The target is an XRE family transcriptional regulator, whose residues appear here without a prefix: MKFATWLRRKRESLSYTQAFVAKNLGVTRQAIVRWENANTRPNYEMLLRLLDFYGCSNDEILEFLNTIRI

The starting antibody Fv, numbered sequentially along its heavy (H:) and light (L:) chains, is: VH: EVQLVESGGGLVQPGGSLRLSCAASGFTSRNLDMHWVRQAPGKGLEWVAYIFGRVGIISYADSVKGRFTISADTSKNTAYLQMNSLRAEDTAVYYCAREDPSLDNGFAYWGQGTLVTVSS VL: DIQMTQSPSSLSASVGDRVTITCRASQSVDDLLAWYQQKPGKAPKLLIYSASTLQSGVPSRFSGSRSGTDFTLTISSLQPEDFATYYCQQHDRISTTFGQGTKVEIK

All structures and changes in binding described here are computed, not measured.

The first candidate carries H:Tyr50Phe, at a CDR-H2 tyrosine that lies against Asn24 and hydrogen-bonds to it. Built from the starting design, our initial reference, it is predicted to be a far weaker binder. No reliable bound structure emerges. Only the hydroxyl has been removed, so its hydrogen bond is probably an anchor.

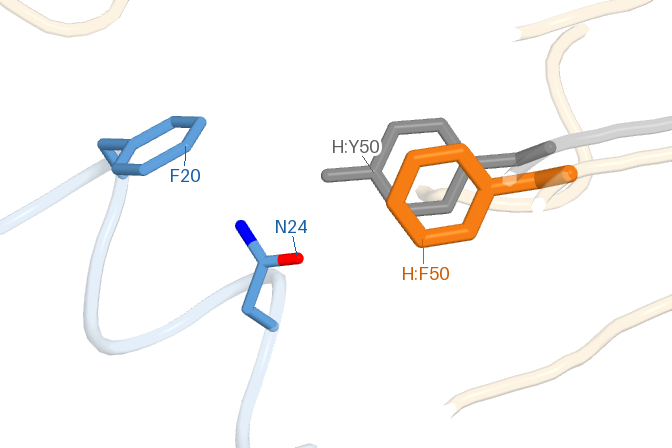
H:Tyr50Phe near Phe20 and Asn24, with the old side chain gray, the new one orange and target residues blue. These views use one predicted model apiece and draw its polar contacts as dashes; a bond that most other predictions lack is treated as absent in the text.

Next, H:Phe52Leu replaces a ring resting on Phe20 and Phe53, while L:His91Val changes a CDR-L3 residue with a backbone hydrogen bond to Lys23. The pair would seem to leave predicted affinity lower. The leucine reaches only Phe53 and the valine just grazes Lys23. New contacts elsewhere apparently fail to compensate, though either mutation could be responsible.

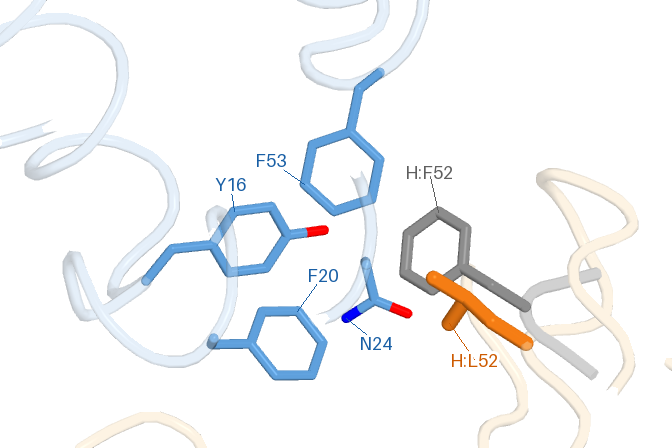
H:Phe52Leu with Tyr16, Phe20, Asn24 and Phe53.

In CDR-H3, H:Glu99Tyr is combined with H:Pro101Phe. The glutamate touches Phe20 and forms a salt bridge with Lys23; the proline sits against Tyr16 and Phe20 and shares a backbone hydrogen bond with Thr17. Modeling suggests that the binder loses affinity. The new rings find contacts, H:Tyr99 with Lys23 and H:Phe101 with Ser15, Tyr16 and Phe20, but both polar links disappear, which may outweigh the added surface.

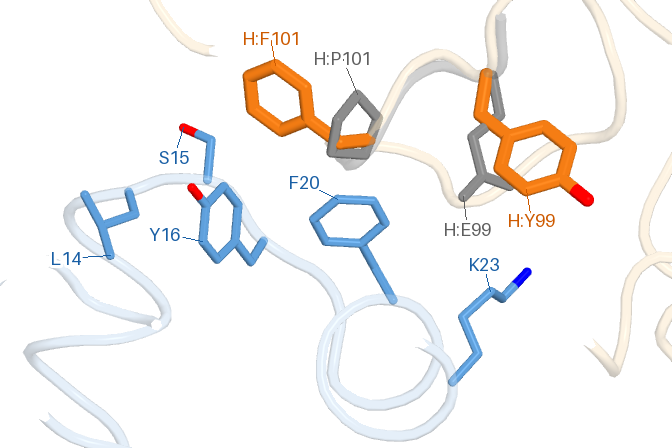
H:Pro101Phe and H:Glu99Tyr with Ser15, Tyr16, Phe20 and Lys23.

Another candidate changes the same glutamate by H:Glu99Phe and adds H:Asp33Trp, at a CDR-H1 residue that skims Phe20. This combination leaves predicted affinity about as it is, and the reference stays. H:Phe99 meets Phe20, while the tryptophan finds no lasting partner. The salt bridge to Lys23 thus seems dispensable, at least in this pairing.

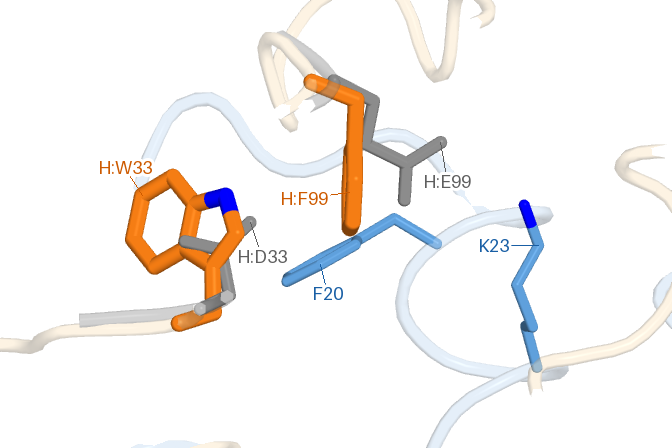
H:Glu99Phe and H:Asp33Trp with Phe20 and Lys23.

H:Arg54Tyr removes a CDR-H2 arginine that hydrogen-bonds to Tyr16 and the backbone of Phe53; alongside it, L:Asp92Phe alters a residue at the fringe of Lys23. Together they are predicted to be detrimental to binding. The tyrosine leans on Gly55 without either hydrogen bond, and the phenylalanine remains marginal. One of the rings may fit poorly, but the pair cannot tell us which.

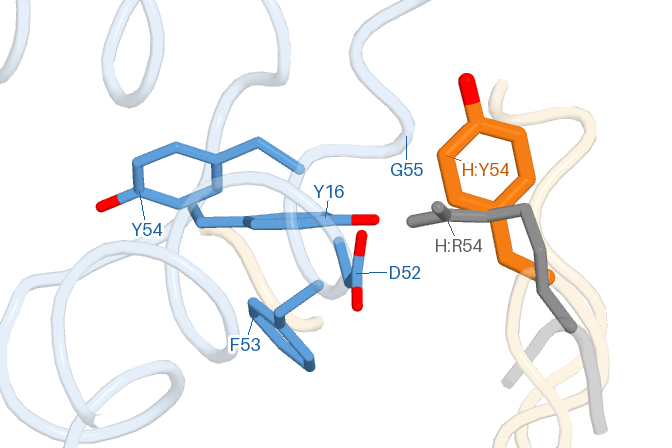
H:Arg54Tyr with Tyr16, Asp52, Phe53, Tyr54 and Gly55.

H:Leu103Arg changes a CDR-H3 residue that only brushes Thr17. Benchmarked against the reference, it ranks higher for predicted binding and becomes the new reference. The arginine is just as peripheral, but neighboring H:Asp104 gains a hydrogen bond to Thr17. The benefit may be indirect, with a charged side chain suiting this edge of the interface and letting the loop settle.

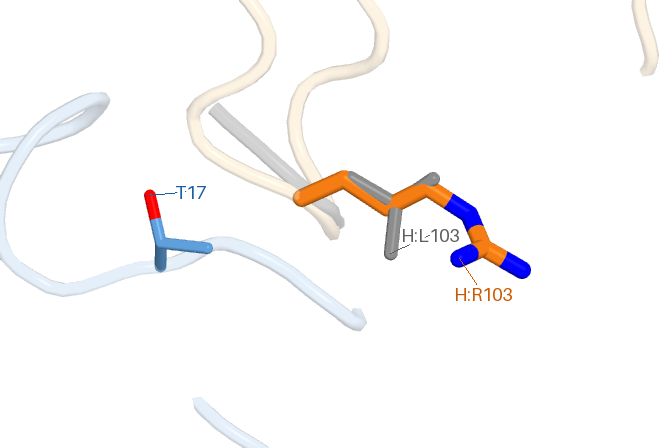
H:Leu103Arg beside Thr17.

The following candidate replaces that aspartate through H:Asp104Trp and adds H:Ile57Leu, where the CDR-H2 isoleucine spans Asn24 and Phe53. It is modeled as a far weaker binder. The tryptophan trades Thr17 for Tyr16, Phe20 and a hydrogen bond to the Ser15 backbone, and the leucine keeps only Phe53. H:Arg54, H:Glu99 and H:Pro101 also lose contacts, suggesting that the bulky indole may crowd its neighbors.

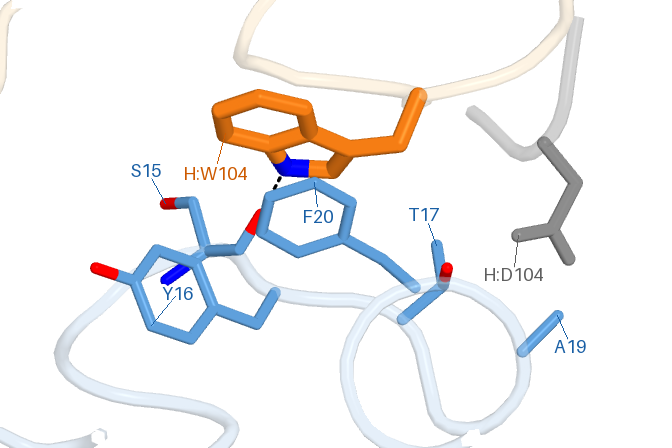
H:Asp104Trp with Ser15, Tyr16, Thr17, Ala19 and Phe20.

H:Tyr50Asp returns to the tyrosine bonded to Asn24. Predicted affinity appears to end up much lower, and the complex cannot be placed with confidence. Aspartate can accept hydrogen bonds, but it is probably too short to stand in for the tyrosine.

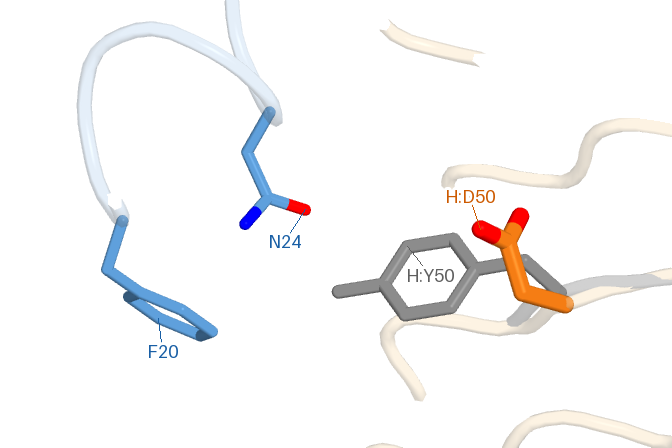
H:Tyr50Asp, laid onto the earlier design's pose, with Phe20 and Asn24.

H:Pro101Phe, at the proline against Tyr16 and Phe20, is now paired with H:Arg103Glu, which reverses the charge near Thr17. In the model, the binder loses a great deal of affinity. The phenylalanine touches Ser15, Tyr16 and Phe20 and keeps the Thr17 backbone bond, and the glutamate stays peripheral. However, H:Ser102 loses its backbone bond to Ser15 and H:Glu99 leaves Phe20, so one or both mutations may distort the loop.

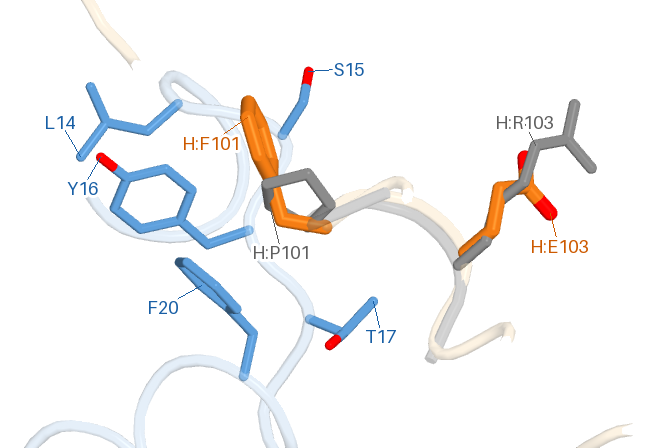
H:Pro101Phe and H:Arg103Glu with Ser15, Tyr16, Thr17 and Phe20.

H:Tyr50Glu offers Asn24 a different partner, together with L:Asp31Asn at a CDR-L1 residue lacking stable target contact. The pair sharply weakens predicted affinity, again leaving no trustworthy bound structure. The light-chain mutation is not tested alone, but all three replacements of H:Tyr50 suggest that the site needs both ring and hydroxyl.

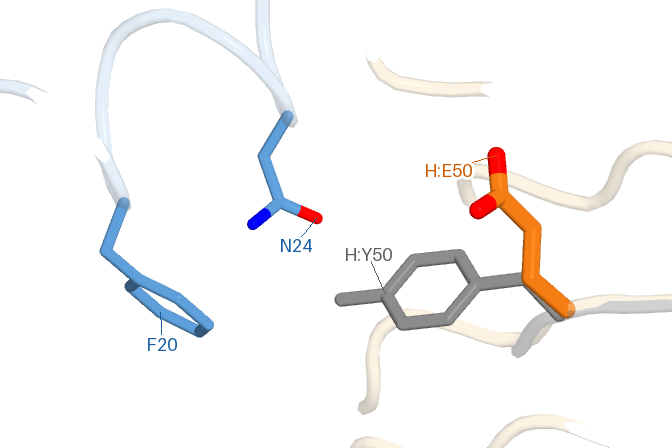
H:Tyr50Glu, laid onto the earlier design's pose, with Phe20 and Asn24.

L:Ile94Leu reshapes a CDR-L3 side chain lying across Lys23 and Asn24. It is predicted to be roughly neutral for binding and is not kept. Leucine makes the same contacts, so nonpolar bulk probably matters more here than exact branching.

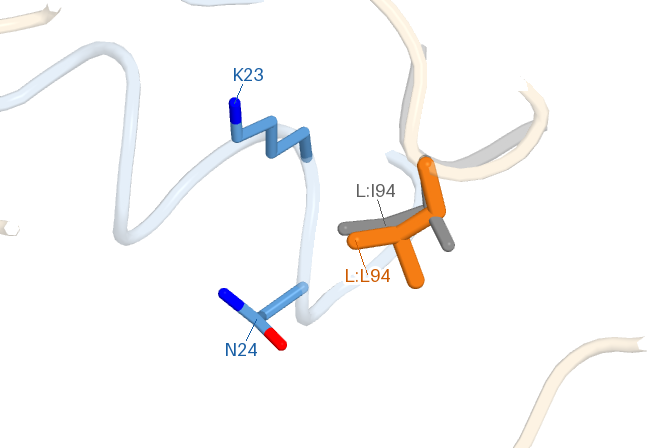
L:Ile94Leu with Lys23 and Asn24.

H:Val55Thr puts a hydroxyl on a CDR-H2 residue touching Phe53. This candidate ranks about equally for predicted binding, so the reference stands. Threonine, similar in shape to valine, preserves the contact, and H:Glu99 slips off Phe20 at no evident cost.

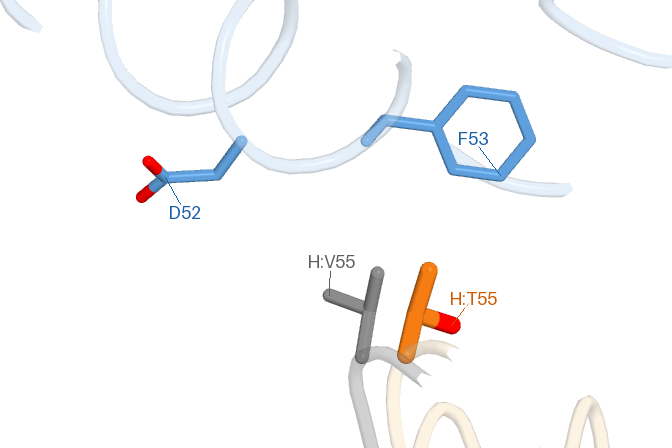
H:Val55Thr with Asp52 and Phe53.

H:Pro101Val alters only the proline that meets Tyr16, Phe20 and the Thr17 backbone. The result is a weaker binder by prediction. Valine keeps all these contacts, yet the bond from H:Ser102 to Ser15 and the contact of H:Glu99 with Phe20 vanish. Proline restricts the backbone, and may help by holding the loop in shape.

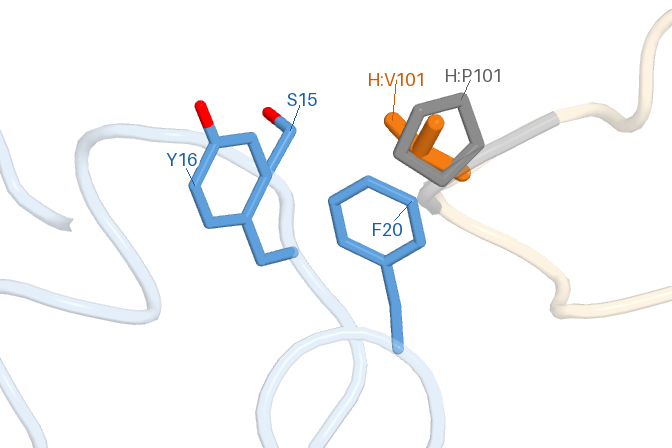
H:Pro101Val with Ser15, Tyr16 and Phe20.

H:Asp104Lys reverses the charge of the residue hydrogen-bonded to Thr17. Computed affinity would seem to fall. Like tryptophan before it, lysine moves onto Tyr16 and Phe20, while H:Pro101 loses its Tyr16 contact and its bond to Thr17. A short hydrogen-bond acceptor likely fits better than a long side chain that competes with its neighbors.

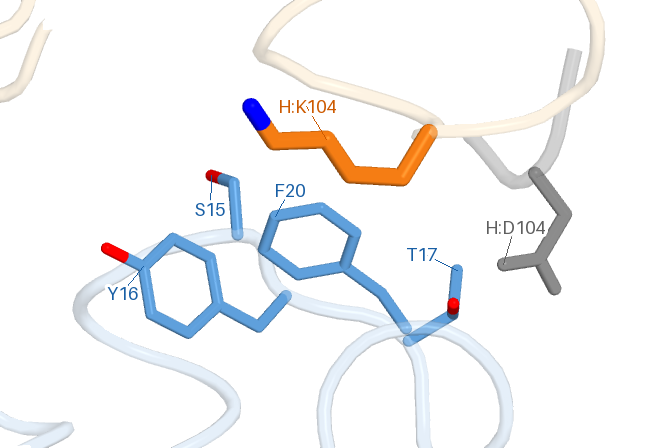
H:Asp104Lys, with the old binder laid onto the new pose, near Ser15, Tyr16, Thr17 and Phe20.

H:Asp33Val comes with L:Asp92Tyr. In the current reference, the first aspartate rests against Phe20 and the second lightly touches Lys23. Modeling suggests that the binder gains affinity, and this candidate becomes the reference. Valine stays against Phe20, the tyrosine skims Lys23 and Thr28, and L:Leu32 now meets Ala19. A small nonpolar group plausibly suits the Phe20 ring better than a carboxylate, though neither mutation can be credited alone.

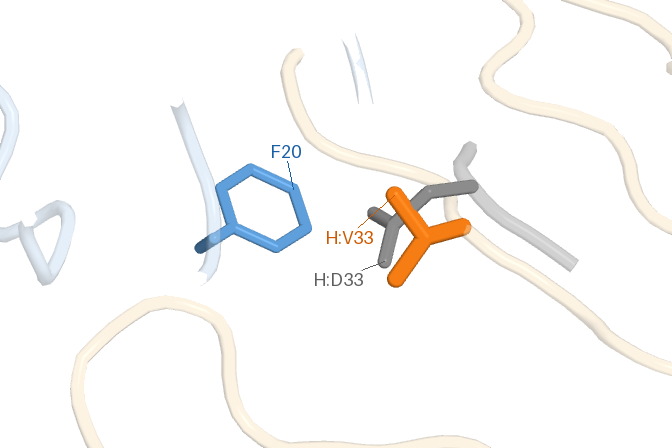
H:Asp33Val beside Phe20.

H:Ser102Val changes the CDR-H3 serine that lies against Ser15 and shares a backbone hydrogen bond with it. The mutation weakens predicted affinity. Valine still touches Ser15, but the backbone bond goes, as does the bond from H:Asp104 to Thr17. Branching close to the backbone may disturb the loop.

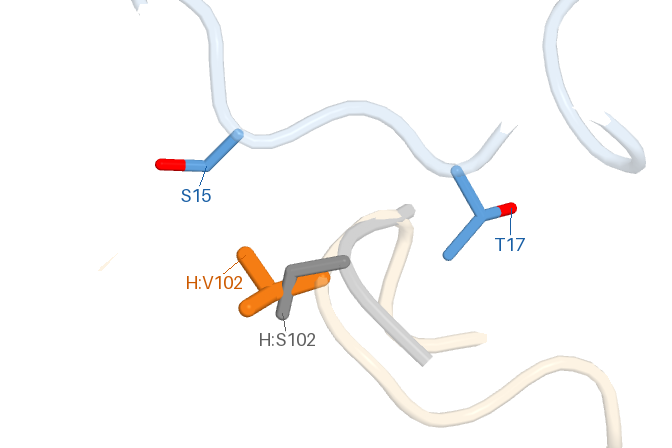
H:Ser102Val with Ser15 and Thr17.

H:Arg54Lys and H:Ile57Gln replace the arginine bonded to Tyr16 and Phe53 and the isoleucine spanning Asn24 and Phe53. They are predicted to be about neutral for binding and are not adopted. Lysine merely brushes Leu14 and Tyr16, while glutamine hydrogen-bonds to the Asn24 backbone. Either the new bond offsets the losses or the old contacts contribute little.

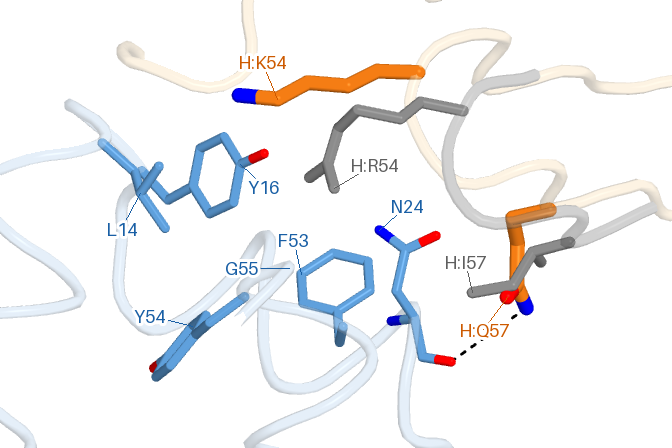
H:Arg54Lys and H:Ile57Gln with Leu14, Tyr16, Asn24 and Phe53.

H:Arg54Ala removes the same arginine's hydrogen bonds, while H:Ser102Arg replaces the serine paired with Ser15. The candidate ranks about level with the reference for predicted binding and does not displace it. Alanine makes no sustained contact, and the new arginine touches Ser15 without the backbone bond. Unless the mutations offset each other, none of these bonds is essential, and valine's cost at H:102 more likely reflects its branching or the lost bond to Thr17.

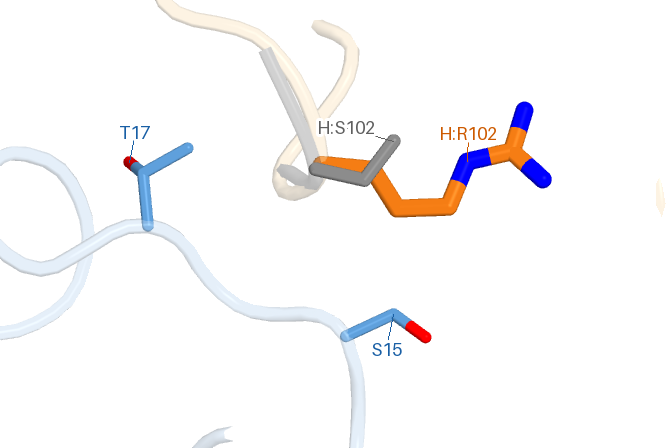
H:Ser102Arg with Ser15 and Thr17.

The best design overall carries H:Leu103Arg, H:Asp33Val and L:Asp92Tyr. It has a confidently modeled interface and is predicted to bind far better than the start: VH: EVQLVESGGGLVQPGGSLRLSCAASGFTSRNLVMHWVRQAPGKGLEWVAYIFGRVGIISYADSVKGRFTISADTSKNTAYLQMNSLRAEDTAVYYCAREDPSRDNGFAYWGQGTLVTVSS VL: DIQMTQSPSSLSASVGDRVTITCRASQSVDDLLAWYQQKPGKAPKLLIYSASTLQSGVPSRFSGSRSGTDFTLTISSLQPEDFATYYCQQHYRISTTFGQGTKVEIK

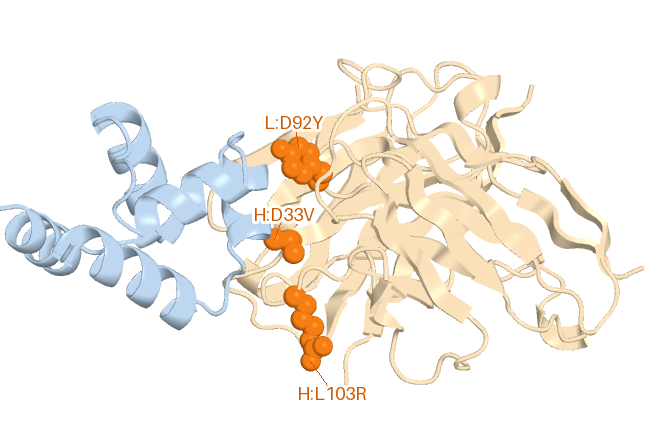
The final complex, with the target pale blue, the binder pale orange and side chains that differ from the start as orange spheres.

Against this target, the predictions most clearly favor a tyrosine at H:50, offering both ring and hydroxyl to Asn24. They also favor nonpolar cover for Tyr16, Phe20 and Phe53, supplied by H:Phe52, H:Pro101 and H:Val33. Along Ser15 to Thr17, they prefer a CDR-H3 that retains its proline, has arginine rather than leucine at H:103, and presents a short acceptor, H:Asp104, to Thr17. In the light chain, the best model keeps L:His91 bonded to Lys23 and a salt bridge from L:Asp30 to Arg29, though neither is tested in isolation; L:Tyr92 likewise arrives only as part of a pair.

There appears to be latitude at H:55 and L:94 for similarly sized side chains and, judging from paired mutations, at H:54, H:57 and H:99. The predictions argue against replacing H:Tyr50 or H:Pro101, placing valine at H:102, or putting long or bulky residues at H:104, where new contacts come at the expense of existing ones.